A nanobody against LYR motif-containing protein 2

The target is LYR motif-containing protein 2 from Elasmobranchii (sharks and rays), or possibly one domain of it: MAAGRFPAGVLSFKQFMHRQKVLSLYRKILKVIDEIPNEGDKQYLKNWARQEFKQNKNATDEDAVRMMFTHGNLQLKELENMLRLAK

The starting nanobody is: QVQLAETGGGLVQPGGARTLSCAASESISRMLYMGWYRQAPGKPRELVAEIPILGFTAYGDSLKGRFTISRDNAANTVNLQMNNLAPEDTALYYCNAKRILGGGSYEYWGQGTQVTVSS

Folding the sequences together gives this model.
Amino acid sequence: MAAGRFPAGVLSFKQFMHRQKVLSLYRKILKVIDEIPNEGDKQYLKNWARQEFKQNKNATDEDAVRMMFTHGNLQLKELENMLRLAK
Amino acid sequence: QVQLAETGGGLVQPGGARTLSCAASESISRMLYMGWYRQAPGKPRELVAEIPILGFTAYGDSLKGRFTISRDNAANTVNLQMNNLAPEDTALYYCNAKRILGGGSYEYWGQGTQVTVSS
Repeated sequence: MAAGRFPAGVLSFKQFMHRQKVLSLYRKILKVIDEIPNEGDKQYLKNWARQEFKQNKNATDEDAVRMMFTHGNLQLKELENMLRLAK
Repeated sequence: QVQLAETGGGLVQPGGARTLSCAASESISRMLYMGWYRQAPGKPRELVAEIPILGFTAYGDSLKGRFTISRDNAANTVNLQMNNLAPEDTALYYCNAKRILGGGSYEYWGQGTQVTVSS
């Protein structure tokens, strides 16, 4: 008997937990972007961040999700540093 | 003032490749974003590619995936790799950057480097 295959796109529990980490990171990035004084600059970065999140929130490849999380944290630290130096 | 200097332009044959480089007088890590624009005679300036402070990977695949923008922190440059060049890519290519300082937002432009694709 062939056991039913999981439907395409169904996330494992581990993939679901990685997705939640990505969402948490996205929220942190948006919060830091809100510190930018110029509204045009703020919206520019928010649009970029939203597009990155959209591309990755339903990702099923664990390695891709892990890389995105690692790079996203690096990007967050760089944004925080840039804003600190801009004062 | 941030000064931006483009290099790498010149004459190239159709189908060829070229890398443009933009050197900045201050650390590129201080820029909100950096990018490349181009302007052909009689046409408006158009965005080619840009890389925000949040984007460390080469992205900004503009112009149908032929161009890739990247950041080189060691050289303090932002680079534009152009592949499969065609005569319509002939233009003056400008580097730009935006910086936030003291609550203000400042935009800087280079003088441009000419890329000419012979037909």

The site is mostly helical, with Asp41, Tyr44, Leu45 and Trp48 along one stretch of the target and Gln75, Glu78, Leu79, Met82 and Ala86 along another, bordered by the loop at Ile36 to Asn38. The nanobody approaches it with all three of its binding loops, the CDRs. Numbering runs sequentially along each chain and follows no antibody scheme.

All structures and outcomes here are predictions that no experiment has checked. Each variant is made from, and compared with, the best design so far, which we call the baseline.

1. The first variant changes binder leucine 54 to threonine and serine 105 to lysine. Leu54, in CDR2, lies against the target's Leu45, Gln75 and Leu79, with a backbone hydrogen bond to Gln75. Ser105, in CDR3, touches the target's Asn38 and hydrogen-bonds to Asp41. The variant ranks far lower and has no reliable docked position. Threonine may be too short and polar for the leucine patch, or lysine too long for the serine's place, but the two effects cannot be separated here.

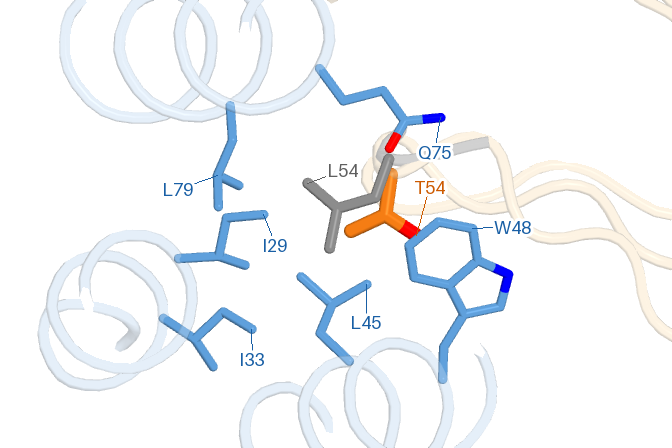
Leu54 to Thr, laid onto the baseline pose near target Leu45, Gln75 and Leu79, with the old side chain gray, the new one orange and target residues blue. Throughout, dashed lines are the polar contacts of just the one model drawn; a bond that most other predictions lack is treated as absent in the text.

2. Binder tyrosine 33 goes to phenylalanine and lysine 98 to leucine. Tyr33, in CDR1, rests on the target's Tyr44, while Lys98, in CDR3, forms a salt bridge with Asp41. The pair is computed to be unfavorable, and the placement of the nanobody becomes uncertain. Phenylalanine keeps the ring whereas leucine gives up the charge, so the salt bridge is the likelier loss, though the missing hydroxyl could also matter.

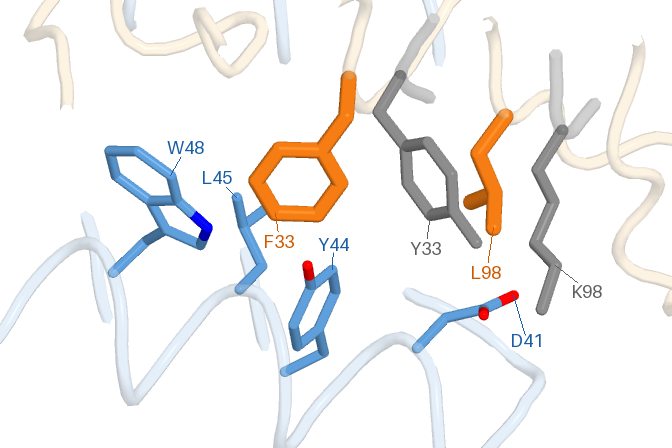
Tyr33 to Phe and Lys98 to Leu, with target Asp41, Tyr44, Leu45 and Trp48.

3. In CDR3, binder glycine 103, which only grazes the target's Pro37, changes to isoleucine. This ranks far lower, with no dependable model of the complex. So light a contact does not explain the drop. Isoleucine branches right beside the backbone and may restrict the shape of the loop.

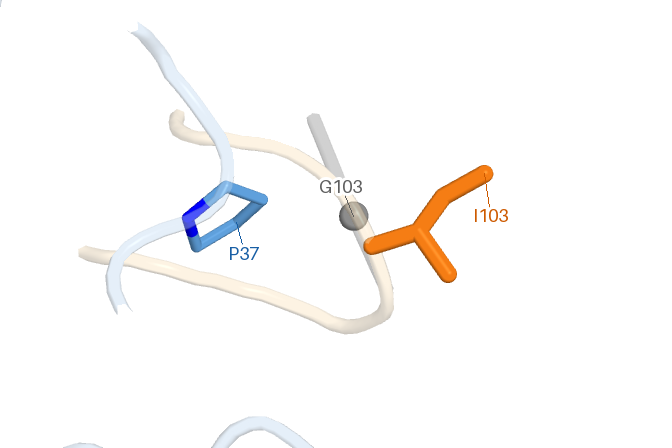
Gly103 to Ile, beside target Pro37.

4. Binder glycine 103 to isoleucine is now combined with serine 105 to alanine, so the changes fall beside the target's Pro37 and at the contact with Asn38 and Asp41. The result is strongly unfavorable in the calculation, and the docking is unresolved. Alanine cannot make the serine's hydrogen bond, but Ile103 already causes a large drop by itself, so we learn little about position 105.

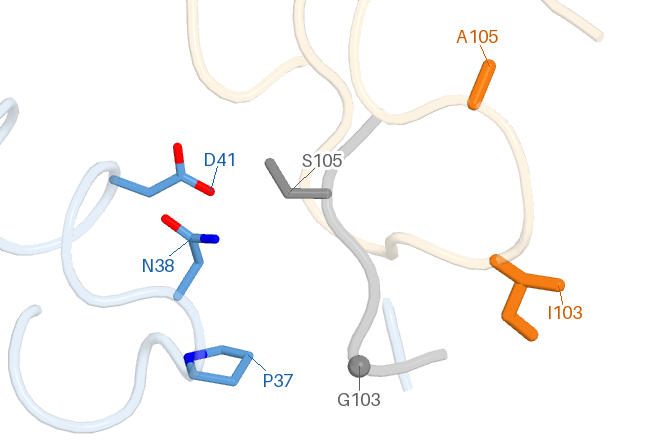
Ser105 to Ala and Gly103 to Ile, laid onto the baseline pose near target Pro37, Asn38 and Asp41.

5. Binder glutamate 50 changes to isoleucine. This CDR2 residue both leans on the target's Tyr44 and hydrogen-bonds to it. The variant ranks well below the baseline and yields no trustworthy pose. A carboxylate is a good acceptor for a tyrosine hydroxyl, and a purely hydrocarbon side chain would probably leave that group without its partner.

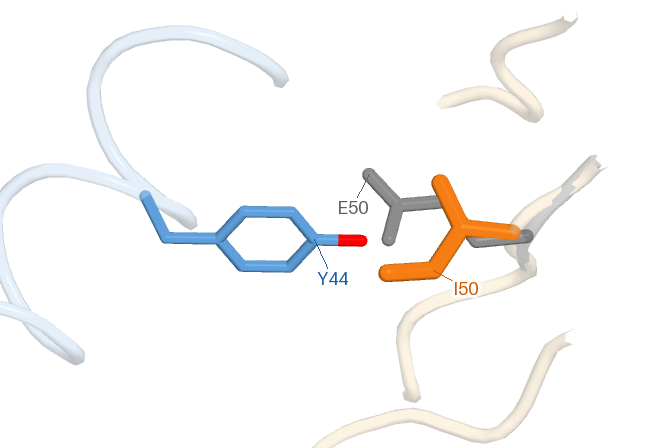
Glu50 to Ile, laid onto the baseline pose beside target Tyr44.

6. Binder leucine 101, in CDR3 and in only marginal contact with the target's Ala86, changes to isoleucine. The swap is computed to be unfavorable, and the complex cannot be placed with confidence. The two side chains are isomers, and the contacts offer no explanation, although branching nearer the backbone might disturb the loop.

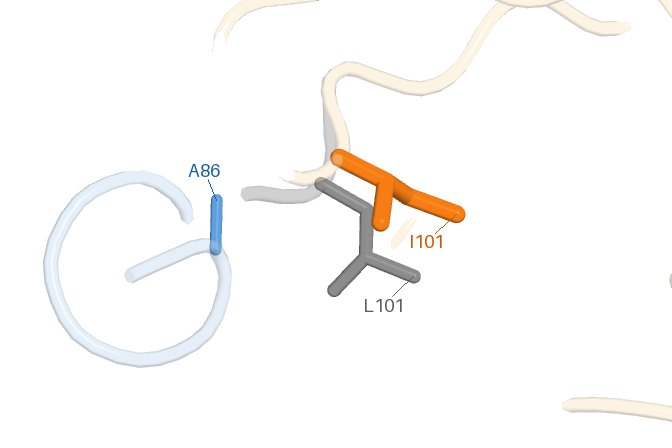
Leu101 to Ile, laid onto the baseline pose beside target Ala86.

7. Binder isoleucine 100 changes to aspartate, at a point where CDR3 presses against the target's Ile36 and Ala86. This variant ranks lower, and its binding geometry is uncertain. Aspartate would bring a charge to a nonpolar contact, close to the target's own Asp41, so both poorer packing and repulsion are plausible costs.

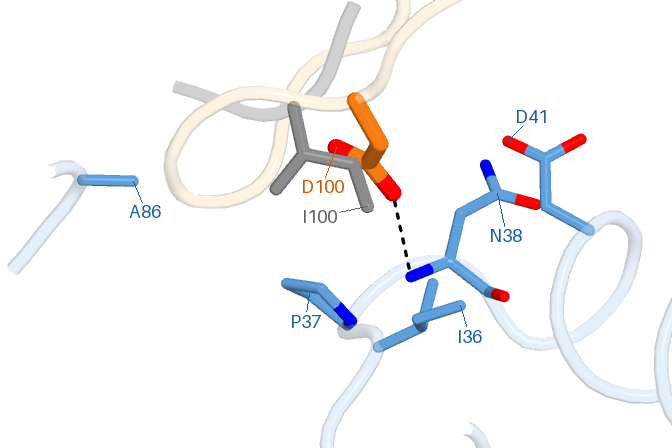
Ile100 to Asp, with target Ile36, Asp41 and Ala86.

8. Binder leucine 101 and glycine 103 both change to arginine. The old residues just brush the target's Ala86 and Pro37, respectively. The variant ranks higher and becomes the baseline, carrying both arginines forward. They touch those same residues just as lightly, while the binder's Arg30, in CDR1, gains a contact with target Leu85. Direct contacts therefore say little about the gain. Flexible, charged side chains may suit the edge of the interface, but neither can be credited separately here.

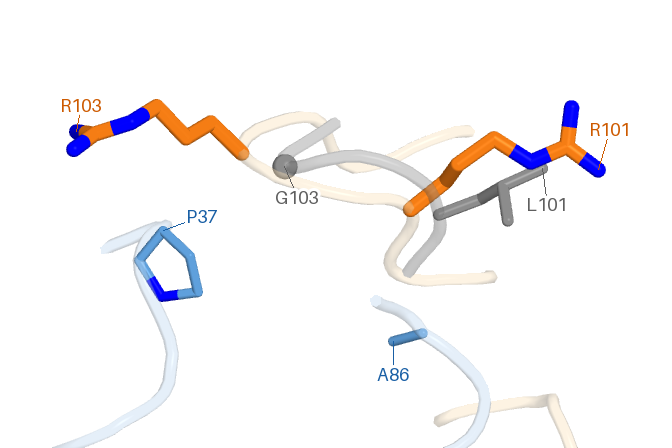
Leu101 to Arg and Gly103 to Arg, with target Pro37 and Ala86.

9. Binder serine 29 changes to methionine and lysine 98 to asparagine. Ser29, in CDR1, skims the target's Asn81, Met82 and Leu85, and Lys98 pairs with Asp41. The combination is computed to be very unfavorable, leaving no reliable pose. Asparagine is too short and has no charge to replace the lysine, which fits the result of variant 2, but methionine may also crowd the target helix.

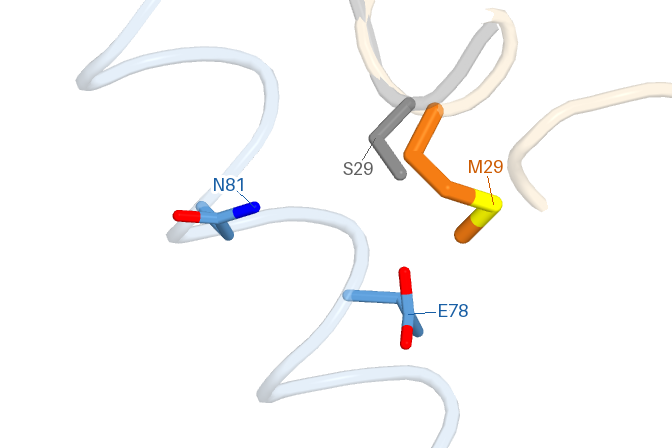
Ser29 to Met, laid onto the baseline pose near target Glu78 and Asn81.

10. Binder phenylalanine 56, which lies against the target's Trp48 and Glu52 from CDR2, changes to glycine. The change is computed to be favorable, and Gly56 joins the baseline. Glycine hardly reaches Trp48, but the binder's Ala58 now rests on that ring. Binder Leu54 gains target Ile29 while losing its packing against Gln75, and binder Ser105 comes away from Asn38. Removing the bulky ring, or freeing the backbone, probably lets CDR2 settle differently, so a side chain that makes contacts is not necessarily helping.

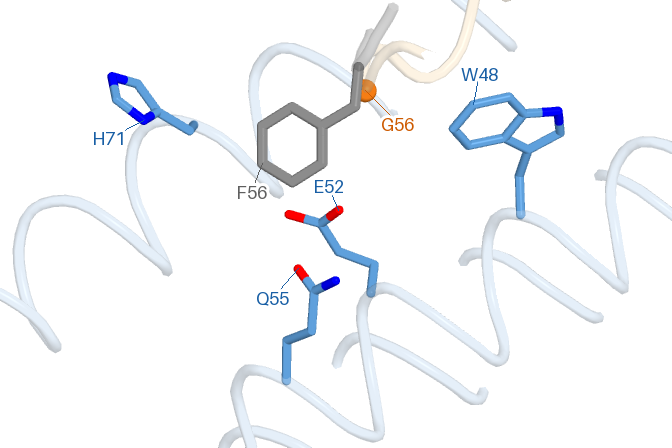
Phe56 to Gly, with target Trp48 and Glu52.

11. Binder glycine 102 changes to aspartate. Its contact is a hydrogen bond from the CDR3 backbone to the backbone of the target's Ala86. The variant ranks lower. That bond survives, Asp102 adds a contact with target Lys87, and binder Leu32 reaches Met82, but binder Arg30 loses a hydrogen bond to the backbone of Leu85. Perhaps aspartate strains the loop, or its charge sits poorly at the end of the target helix, where carbonyl oxygens are exposed.

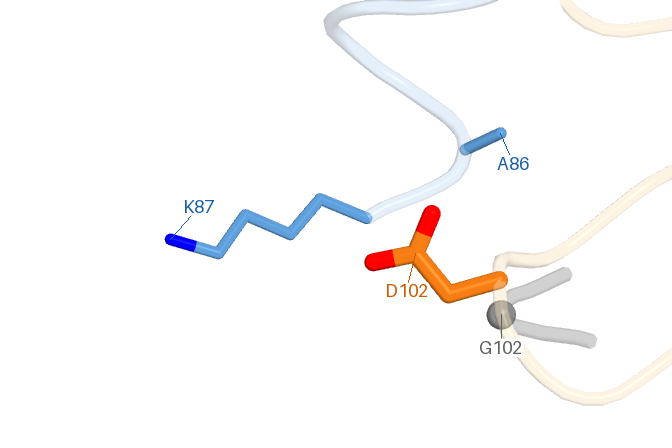
Gly102 to Asp, with target Ala86 and Lys87.

12. Binder isoleucine 53 goes to phenylalanine and arginine 103 to tyrosine. Ile53, in CDR2, nestles among the target's Leu45, Glu78, Leu79 and Met82, whereas Arg103 only brushes Pro37. This ranks far lower, with no convincing docked arrangement. A rigid ring may not fit the space that isoleucine fills, although the loss of the arginine could contribute just as well.

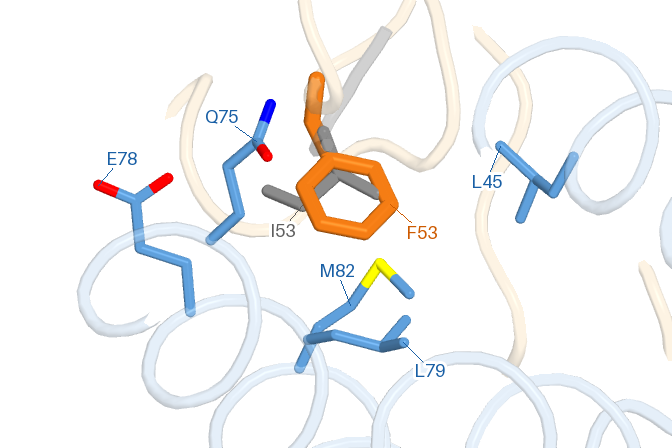
Ile53 to Phe, with target Leu45, Glu78, Leu79 and Met82.

13. Binder arginine 30 changes to methionine and lysine 98 to asparagine. Arg30 rests on the target's Leu85 and hydrogen-bonds to its backbone, while Lys98 makes the salt bridge to Asp41. The calculation finds the pair strongly unfavorable. Met30 keeps the Leu85 packing without the hydrogen bond, and Asn98 scarcely reaches Asp41. Elsewhere, binder Leu54 and Ser105 regain Gln75 and Asn38, but Ile53 loses Met82. The broken salt bridge is the leading suspect, since variants 2 and 9 also remove it, though always alongside another change.

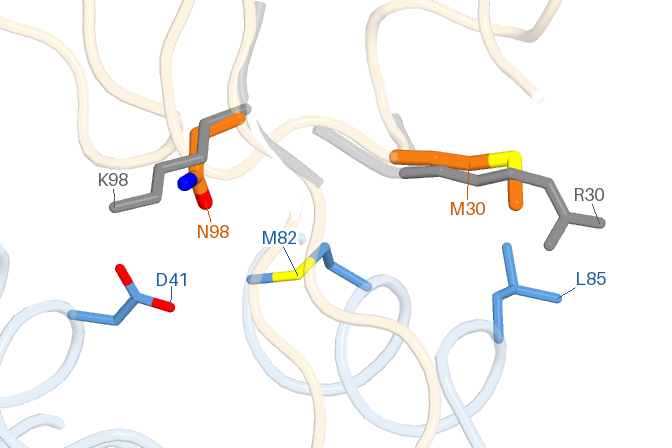
Arg30 to Met and Lys98 to Asn, with target Asp41, Met82 and Leu85.

14. Binder serine 105, which hydrogen-bonds to the target's Asp41, changes to lysine on its own. The variant falls far down the ranking and has no dependable pose. A lysine near an aspartate looks attractive, but the binder's Lys98 already serves that carboxylate. A second long, positive side chain probably cannot fit where the small hydroxyl does, and it may account for much of the drop in variant 1.

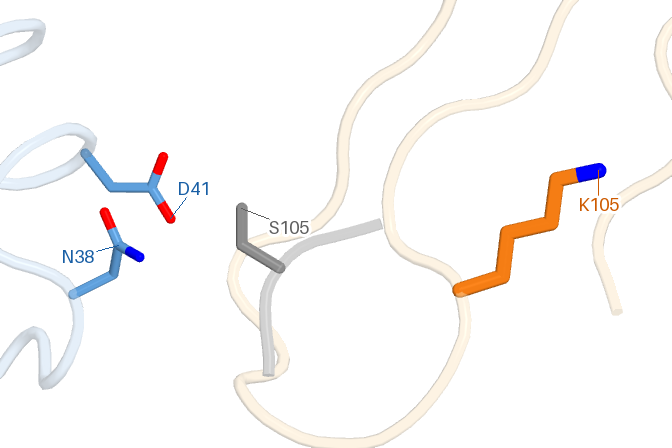
Ser105 to Lys, laid onto the baseline pose near target Asn38 and Asp41.

15. Binder arginine 101, lightly touching the target's Ala86, changes back to leucine. The reversal is computed to be highly unfavorable, and the docking becomes uncertain. This isolates one of the changes in variant 8 and shows that Arg101 matters, at least with Arg103 and Gly56 present. Its slight contact does not tell us why, though a positive charge could suit the carbonyl-rich end of the helix.

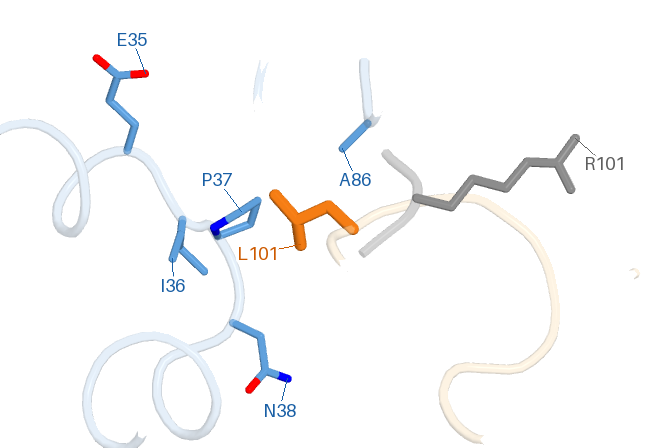
Arg101 to Leu, laid onto the baseline pose near target Ile36, Pro37 and Ala86.

16. Binder leucine 54 changes to glutamate. In this baseline the leucine sits among the target's Ile29, Leu45 and Leu79 and keeps its backbone hydrogen bond to Gln75. The variant ranks far lower, and no reliable complex emerges. Burying a carboxylate among hydrocarbon side chains strips it of water without supplying a partner, which is the likely cost.

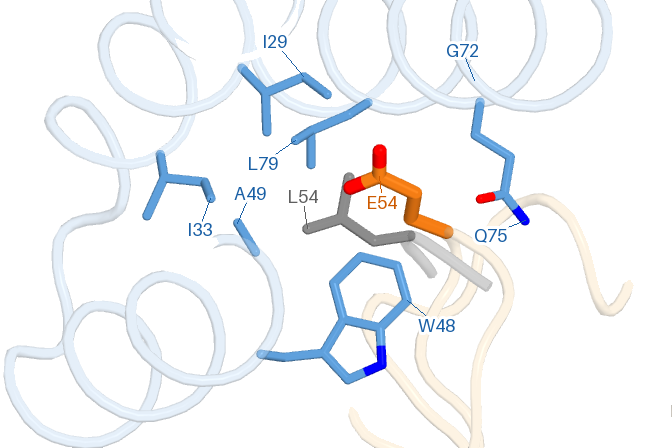
Leu54 to Glu, with target Ile29, Leu45, Gln75 and Leu79.

17. Binder proline 52, which rests on the target's Tyr44 and Trp48 from CDR2, changes to asparagine. This ranks higher, so Asn52 is kept in the baseline. It hydrogen-bonds to Tyr44 and lies against both Tyr44 and Leu45. Binder Leu32 gains Met82, Leu54 trades Ile29 for Gln75, and Ile100 loses contacts with Asp41 and Met82. The gain probably comes from a compact side chain that still packs while offering the tyrosine a second polar partner, which proline cannot do.

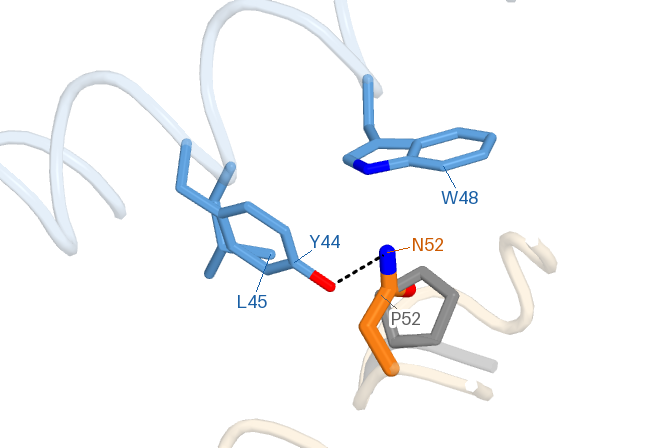
Pro52 to Asn, with target Tyr44, Leu45 and Trp48.

18. This variant changes binder arginine 30 to serine, leucine 32 to valine, threonine 57 to isoleucine and glutamate 107 to aspartate. Arg30 packs and hydrogen-bonds at the target's Leu85, and Leu32, also in CDR1, touches Asp41, Tyr44, Leu45 and Met82. Thr57 grazes Trp48, and Glu107 has no persistent target contact. The set is computed to be favorable, and all four enter the baseline. Ser30 keeps only the packing on Leu85, Val32 keeps everything but Met82, and positions 57 and 107 remain peripheral. Binder Ile100 regains Met82, Lys98 now packs against Asp41, and target Leu79 passes from Ile53 to Leu54. Smaller CDR1 side chains may let the other loops seat better, but no single change can take the credit.

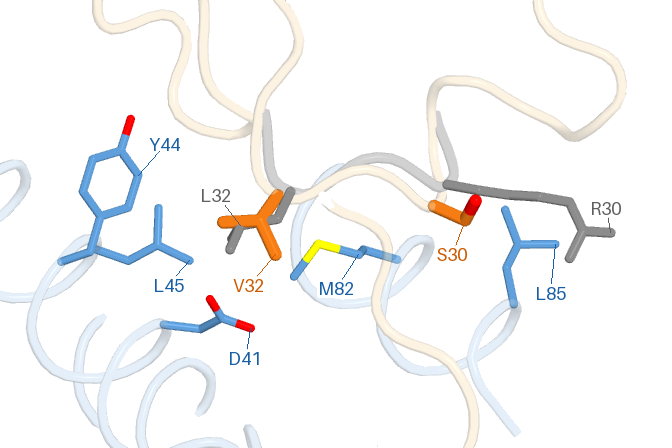
Leu32 to Val and Arg30 to Ser, with target Asp41, Tyr44, Leu45, Met82 and Leu85.

Variant 18 is the best design overall, ranking far above the start with a confidently predicted interface. It carries Ser30, Val32, Asn52, Gly56, Ile57, Arg101, Arg103 and Asp107. In its model, Arg101 hydrogen-bonds to the backbone of target Lys87, and Arg103 rests on Pro37.

Its sequence is: QVQLAETGGGLVQPGGARTLSCAASESISSMVYMGWYRQAPGKPRELVAEINILGGIAYGDSLKGRFTISRDNAANTVNLQMNNLAPEDTALYYCNAKRIRGRGSYDYWGQGTQVTVSS

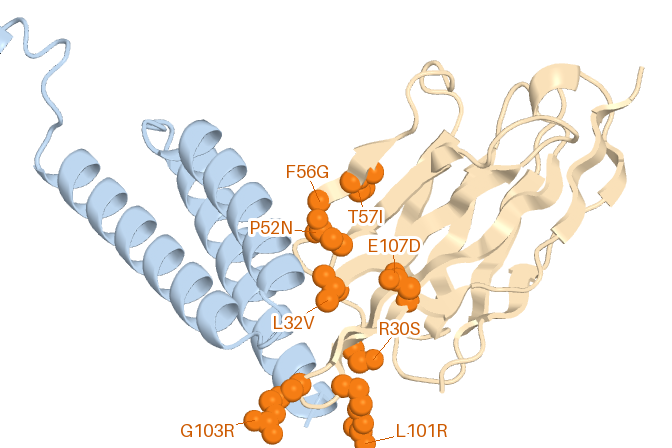
The whole final complex, with the target pale blue, the binder pale orange and side chains that differ from the start as orange spheres.

For this target, the predictions favor aliphatic side chains on the nonpolar surfaces. Binder Ile53 and Leu54 cover the patch around target Leu45, Leu79 and Met82, and Ile100 meets Ile36, Met82 and Ala86. The polar groups beside them call for closely matched partners. Target Tyr44 takes hydrogen bonds from binder Glu50 and Asn52, with Tyr33 and Val32 packed against it, while target Asp41 takes a salt bridge from Lys98 and a hydrogen bond from the small Ser105. At the edges, the models prefer glycine at binder position 56 near Trp48, and Arg101 and Gly102 against the target backbone at Ala86 and Lys87.

The clearest things to avoid, as computed, are acidic residues at binder positions 54, 100 and 102, isoleucine at 50 or 103, leucine or isoleucine at 101, and lysine at 105. Removing Lys98 or putting a ring at 53 also looks unfavorable, although those changes appear only in combination with others.